The starting design is a 120-residue nanobody with no reliably predicted way of sitting on its target, very-short-patch-repair endonuclease. Every structure here, like every gain, loss or tie, is a computational estimate rather than a measurement.

Target: MLSKKLIYQMRSELLSHITDAEIATGNNCARLGYKVIYQQPITTGRKLYFADIYLPDIKTIVECDGGYHFTAKQRRKDGNRSAGIWRLGYHVVRLSNHDARDINKVKAKIDMILRKARGRR

Starting nanobody: QVQLQESGGGLVQPGGSLRLSCTASESISSLLAIGWYRQISGKERELVARIRKVYGGTDYSDSVKGRFTITRDNTKNTVYLQMNSLKRGDTAVYYCNALKLEGDFVPRIWGQGTQVTVSS

Structure prediction before any mutation:
């Protein structure tokens, strides 16, 4: 059972390891007009995940391929974790490191996920 | 806006040493990371060394591990790069670089660069 203090300490450690891809992704999302939260803690049942990039206005997680330090990011590759995040109503966008640097591809991926979510209603 | 001022570059013989300094216009303890990139002529900028905010953890490129050491002095808002056992392949323009979280953005902040030339 993790305290709020420990969770924020873990988040701060992850922020200090921010990758070029995460920077590019977050900056491109901000240029598109979204509010951006880096390393957003998300609790699914008893498990804690840190999303690379979170866009609160559209409840969307943006995850980059290839992390720098593996502990928290390895947890996001767990299939059960991904299903838990989806059941909480989060949209999930995955970007390659290459695509993260192209604002048009970032926009297209976000737009595609939101269109699919709207079409499923 | 954070400004970075480099100093300490110059001409040195192979096997020699040089110490670069980078002074920030505001507290370096608030930056996500601060360190050094270099641009070898005809190539893209590459990471050399950096200090991260949390616990002062460091990253080094493989080509400089064991020869270069990055340190910081928060009271002087300065980061240092001690370069030992210099090789001709270390010849480059060395840039100080900082990462700062500014709202929704993480801008990269660059100094103007300082030339390091390793030649006999």
């Amino acid at each position: 059972m993790l305290s709020k203090k420990l969770i924020y300490q873990m988040r701060s450690e992850l922020l200090s390891h921010i990758t070029d891809a995460e920077i590019a992704t977050g900056n491109n999302c901000a240029r598109l007009g979204y509010k951006v939260i880096y390393q957003q803690p998300i609790t699914t049942g008893r498990k804690l995940y840190f999303a690379d990039i979170y866009l609160p206005d559209i409840k969307t997680i943006v995850e980059c391929d290839g992390g720098y330090h593996f502990t928290a990011k390895q947890r996001r590759k767990d299939g059960n974790r991904s299903a838990g995040i989806w059941r909480l109503g989060y949209h999930v966008v995955r970007l390659s490191n290459h695509d993260a640097r192209d604002i048009n591809k970032v926009k297209a991926k976000i737009d595609m996920i939101l269109r699919k979510a709207r079409g499923r209603r | 806006q954070v400004q970075l001022q480099e100093s300490g570059g110059g001409l040195v013989q192979p096997g020699g040493s040089l110490r670069l300094s980078c002074t920030a216009s505001e507290s370096i303890s608030s930056l996500l990371a601060i360190g050094w990139y270099r641009q070898i002529s005809g190539k893209e900028r590459e990471l050399v060394a950096r200090i991260r905010k949390v616990y002062g953890g460091t990253d080094y490129s493989d080509s400089v591990k064991g020869r270069f050491t990055i340190t910081r002095d928060n009271t002087k808002n300065t980061v240092y790069l001690q370069m030992n056992s210099l090789k001709r392949g270390d010849t480059a323009v060395y840039y100080c670089n900082a990462l700062k979280l500014e709202g929704d953005f993480v801008p990269r902040i660059w100094g103007q660069g300082t030339q390091v030339t390793v030649s006999s």

Numbering runs sequentially along each chain, not by an antibody scheme. Each mutant is made from the best design so far, called the baseline, and compared with it.

Does predicted binding go down after mutating the nanobody's aspartate 59 to leucine?

Result: No, it stays about level. Trading a negative charge for a hydrophobic side chain in CDR2 leaves the nanobody's placement unresolved, so the baseline stands.

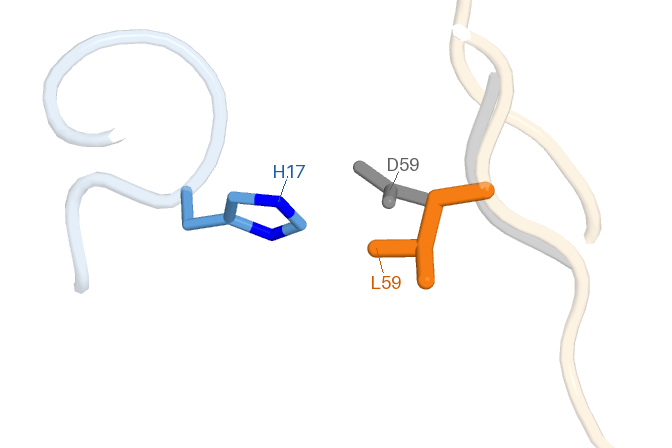
Aspartate 59 (gray) to leucine (orange), with target His17 in blue and the old binder laid onto the new pose. Each close-up shows one of several predicted models, with close polar atoms joined by dashes; the discussion ignores those that don't recur across predictions.

Weaker or stronger: the binder with leucine 32 to lysine and aspartate 104 to glutamate?

Result: Weaker, in the prediction. CDR1 gains a positive charge and CDR3 a longer acid. Neither design docks convincingly, so contacts cannot explain the loss. Both mutations are dropped.

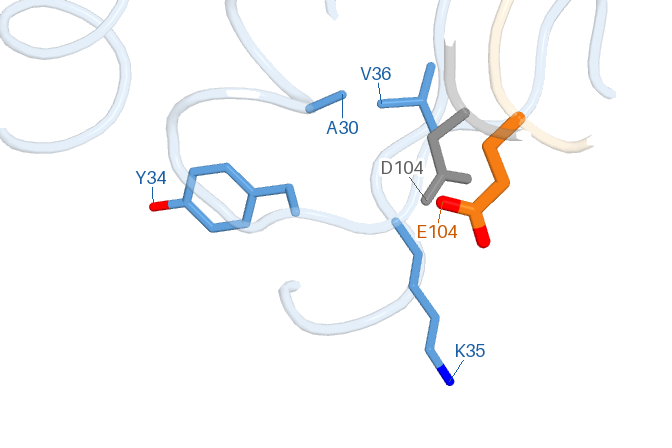
Aspartate 104 to glutamate, beside target Ala30, Tyr34, Lys35 and Val36.

Is there any binding penalty from valine 54 to aspartate plus aspartate 104 to glutamate?

Result: None is predicted, and no bonus either. An extra acid in CDR2 and a longer one in CDR3 still yield no clear binding mode. The starting design remains the baseline.

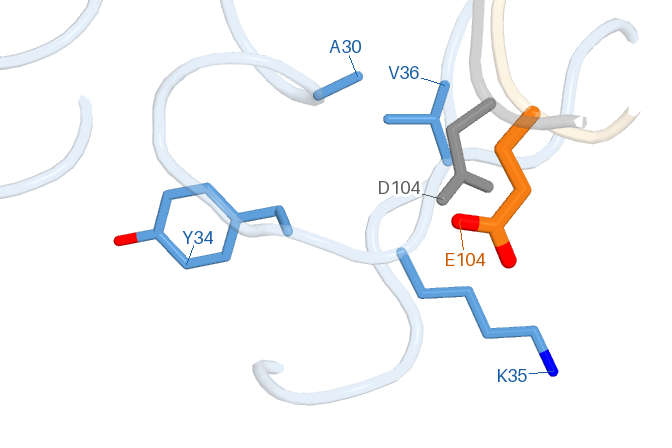
Target Ala30 and Tyr34 through Val36 around the aspartate 104 to glutamate mutation.

Is the arginine 108 to lysine mutant a stronger binder?

Result: Yes, it is predicted to be stronger. The nanobody now has a credible pose, with Lys108 in CDR3 forming a salt bridge to target Asp20 and resting against Ile23 on the same helix. Arginine is also positive, so the advantage may lie in how lysine's slimmer tip fits. This becomes the baseline.

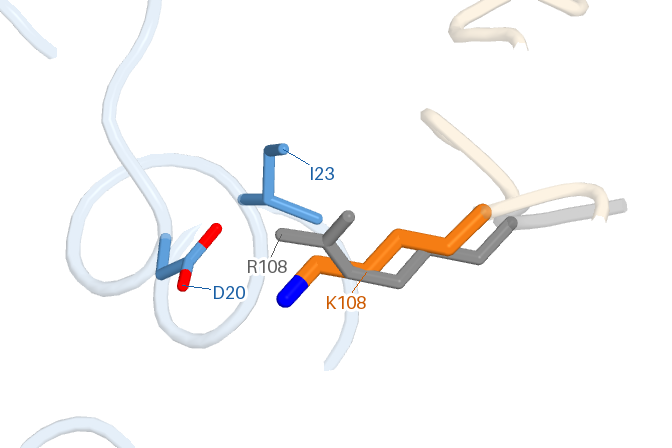
Arginine 108 to lysine, with target Asp20 and Ile23.

Is arginine 52 to tyrosine an improvement or a regression?

Result: A large regression in predicted binding. In CDR2, Arg52 makes a salt bridge to target Glu13, lies against Ser16 and His17, and hydrogen-bonds to His17. With tyrosine, the whole pose becomes uncertain, suggesting that this baseline relies on those polar links. Arginine stays.

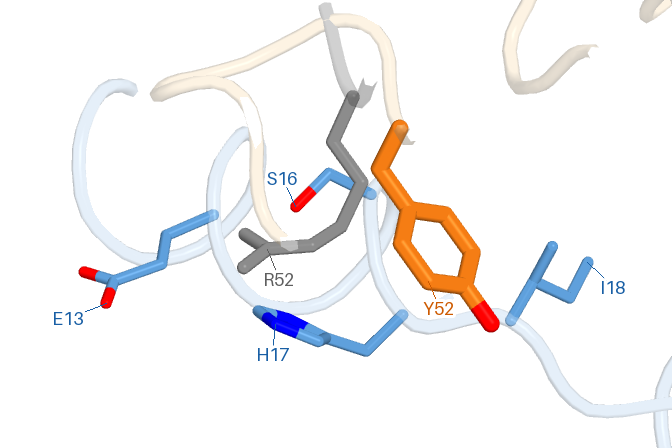
Arginine 52 to tyrosine, near target Glu13, Ser16, His17 and Ile18.

How do leucine 101 to histidine and aspartate 104 to proline affect the bound state?

Result: The modelled complex is greatly destabilised. In the baseline's CDR3, Leu101 touches target Tyr38, while Asp104 rests on target Lys35 and Val36 and hydrogen-bonds to the Val36 backbone. The backbone of Asp104 also bonds to Tyr38.

The mutant has no dependable pose and is discarded. Proline restricts the backbone and lacks an amide hydrogen, while histidine is more polar than leucine, so either could be responsible.

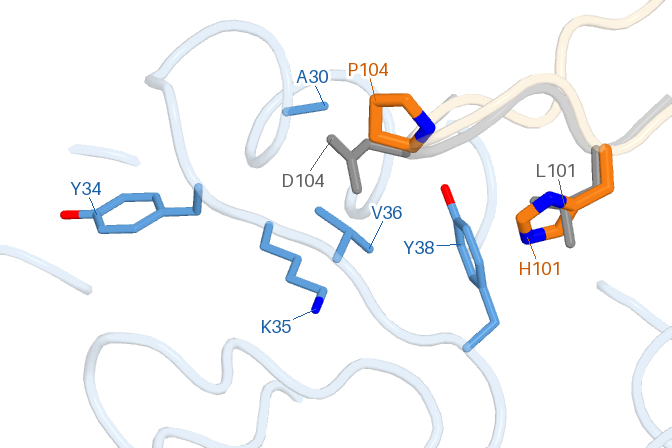
Leucine 101 to histidine and aspartate 104 to proline, with target Lys35, Val36 and Tyr38.

After mutating glycine 103 to tyrosine, does binding go down?

Result: Yes, predicted binding falls sharply. The binder's Gly103 has no consistent target contact, yet replacing it leaves the docking unresolved. CDR3 may need glycine's small size or backbone freedom here, and the baseline keeps it.

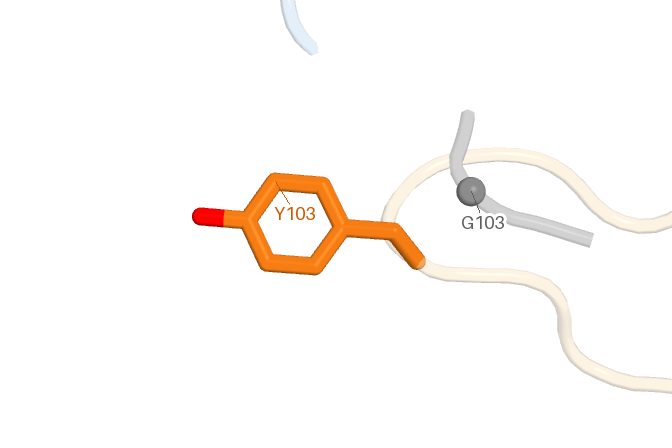
Glycine 103 to tyrosine, with no target residue close enough to draw.

Is the binder weaker or stronger with arginine 52 to tyrosine and valine 106 to isoleucine?

Result: Much weaker, as computed. The baseline's Val106, in CDR3, nestles against target Ile23 and Tyr38, and its backbone hydrogen-bonds to Asn27. The mutant loses its defined pose and is dropped. Tyr52 alone already has that effect, so this says little about isoleucine.

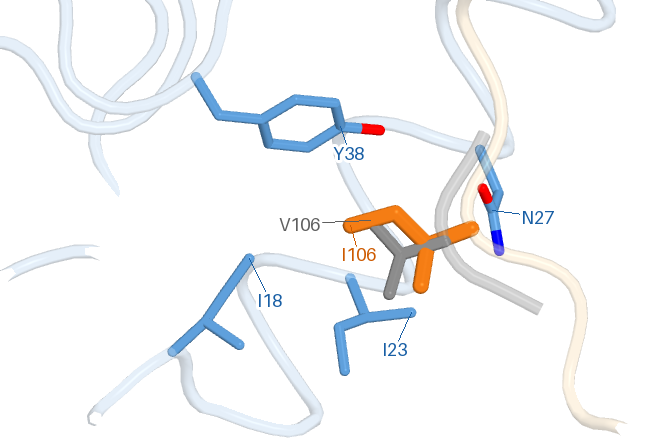
Valine 106 to isoleucine, among target Ile18, Ile23, Asn27 and Tyr38.

Any binding penalty from leucine 101 to valine with aspartate 104 to glutamate?

Result: Yes, a heavy predicted penalty. No reliable pose remains, and neither mutation is kept. The shorter valine may fall short of target Tyr38, or the longer glutamate may misplace the hydrogen bond to the target's Val36 backbone.

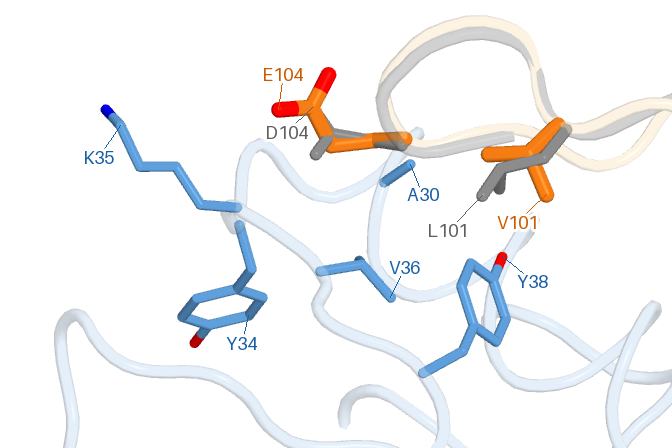
Leucine 101 to valine and aspartate 104 to glutamate, near target Lys35, Val36 and Tyr38.

Does combining leucine 101 to valine with valine 106 to leucine make a stronger binder?

Result: No, it is predicted to be far weaker. Both original side chains touch target Tyr38, and swapping them makes the placement uncertain. Since the composition is unchanged, shape seems to matter beyond hydrophobicity, though neither mutation is isolated. The baseline stands.

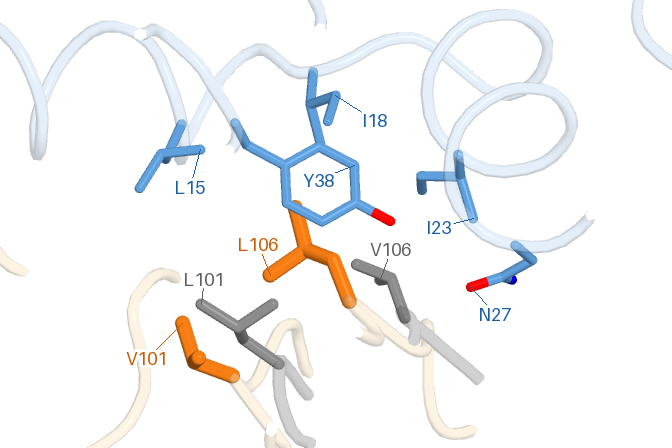
Leucine 101 to valine and valine 106 to leucine, with target Leu15, Ile18, Ile23, Asn27 and Tyr38.

For binding, is alanine 33 to arginine an improvement or a regression?

Result: A large predicted improvement. Ala33 in CDR1 makes no lasting contact, whereas arginine hydrogen-bonds to the backbone of target Ser16 and Ile18. Its long side chain, tipped with hydrogen-bond donors, probably suits the carbonyl oxygens exposed where a helix gives way to a loop. Arg33 joins Lys108 in the baseline.

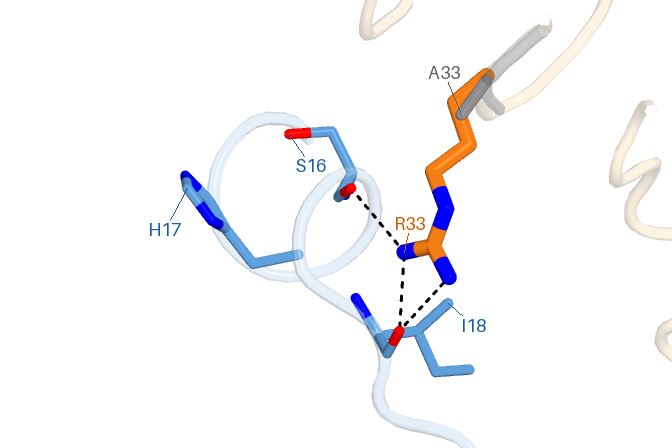
Alanine 33 to arginine, beside target Ser16, His17 and Ile18.

What do leucine 32 to asparagine and lysine 108 to arginine do to the bound state?

Result: They strongly destabilise it in the model. The binder's Leu32 grazes target Leu15, Ser16 and Ile18, while asparagine brushes only Leu15 and Ser16. Arg108 loses lysine's contacts with target Asp20 and Ile23, and the binder's Asp104 loses its backbone bond to Tyr38.

New packing of binder Leu99 on target Ile18, and binder Leu101 on target Leu15, does not compensate. The lost salt bridge is a plausible cause, given lysine's earlier benefit, but asparagine may contribute. Both mutations are dropped.

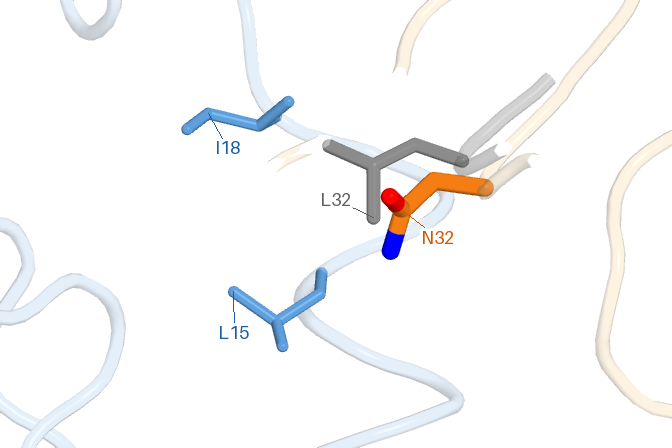
Leucine 32 to asparagine, with target Leu15 and Ile18.

Does binding go down with arginine 52 to tyrosine and tyrosine 55 to glycine?

Result: No, predicted binding goes up instead. Tyr52 keeps the packing against target Ser16 and His17 but gives up the His17 hydrogen bond. Also in CDR2, Gly55 sheds tyrosine's glancing contacts with target Gln9 and Glu13. Elsewhere, the binder's Leu32 settles onto target Leu15.

Arg52 already lacks its Glu13 salt bridge in this baseline, and Arg33 now holds the same region, which may make tyrosine affordable. Glycine might also let the loop adjust. Their contributions cannot be separated, and both enter the baseline.

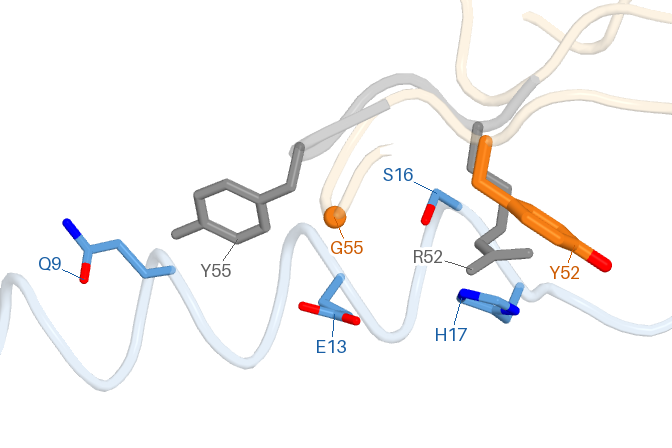
Arginine 52 to tyrosine and tyrosine 55 to glycine, with target Gln9, Glu13, Ser16 and His17.

Weaker or stronger: valine 54 to isoleucine together with glycine 103 to leucine?

Result: Far weaker, by prediction. Binder residue 54 still lies against target Ser12 and Glu13, and residue 103 still skims Val36, so local contacts explain little. However, Lys108 loses its packing on target Ile23, hinting that replacing glycine disturbs CDR3. Neither mutation is kept.

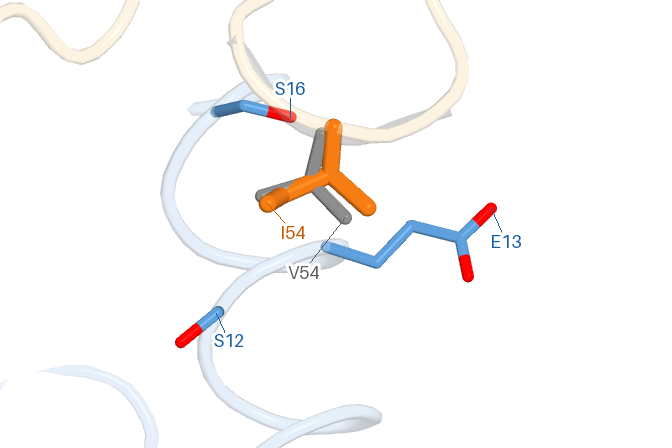
Valine 54 to isoleucine, beside target Ser12, Glu13 and Ser16.

Is there a binding penalty from tyrosine 52 to phenylalanine and aspartate 104 to methionine?

Result: Yes, a penalty is predicted. Phe52 preserves the packing on target Ser16 and His17. Met104 still touches target Lys35 and Val36 and keeps the backbone bond to Tyr38, but the hydrogen bond to the Val36 backbone disappears. That may be the cost, although the missing tyrosine hydroxyl could also matter. The baseline stands.

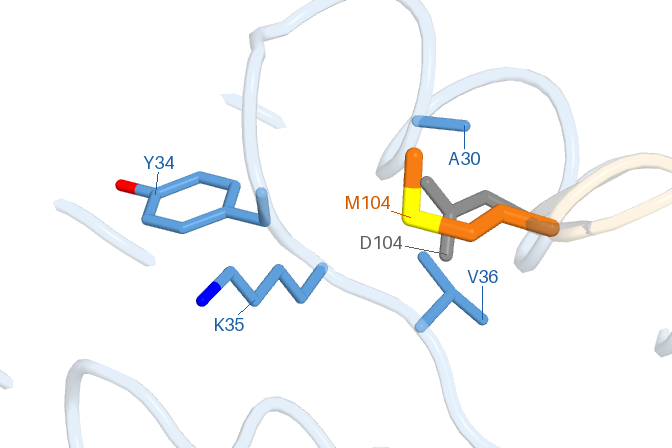
Aspartate 104 to methionine, with target Ala30, Tyr34, Lys35 and Val36.

The best design overall carries alanine 33 to arginine, arginine 52 to tyrosine, tyrosine 55 to glycine and arginine 108 to lysine. It has a confidently modelled interface and is predicted to bind far better than the start.

Final nanobody: QVQLQESGGGLVQPGGSLRLSCTASESISSLLRIGWYRQISGKERELVARIYKVGGGTDYSDSVKGRFTITRDNTKNTVYLQMNSLKRGDTAVYYCNALKLEGDFVPKIWGQGTQVTVSS

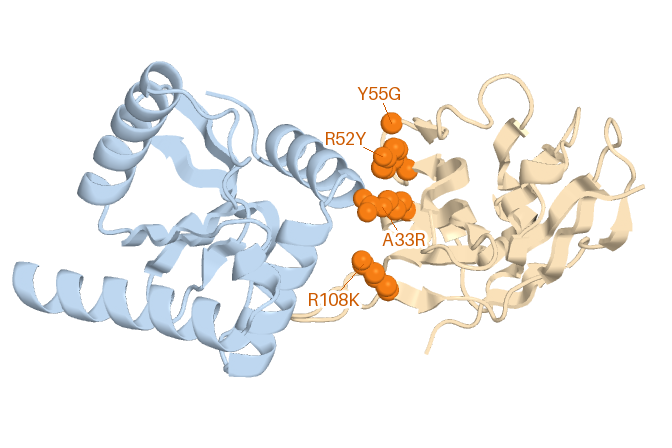
The final complex, with the target pale blue, the binder pale orange and side chains that differ from the start as orange spheres.

For this target, the predictions favor a binder with three polar anchors: lysine at 108 for target Asp20, arginine at 33 for the backbone of Ser16 and Ile18, and aspartate at 104 for the backbone of Val36.

Around them, they favor closely fitted hydrophobic and aromatic side chains. In CDR3, Leu99, Leu101 and Val106 cover the target's Ile23 and Tyr38, while Phe105 rests on target Asn27, Ala30 and Arg31. The binder's Leu32, Tyr52 and Val54 line the target helix from Ser12 to His17, with tyrosine favored only alongside Arg33 and Gly55.

The predictions argue against arginine at 108, bulk at 103 and paired substitutions among positions 101, 104 and 106, even ones that look conservative.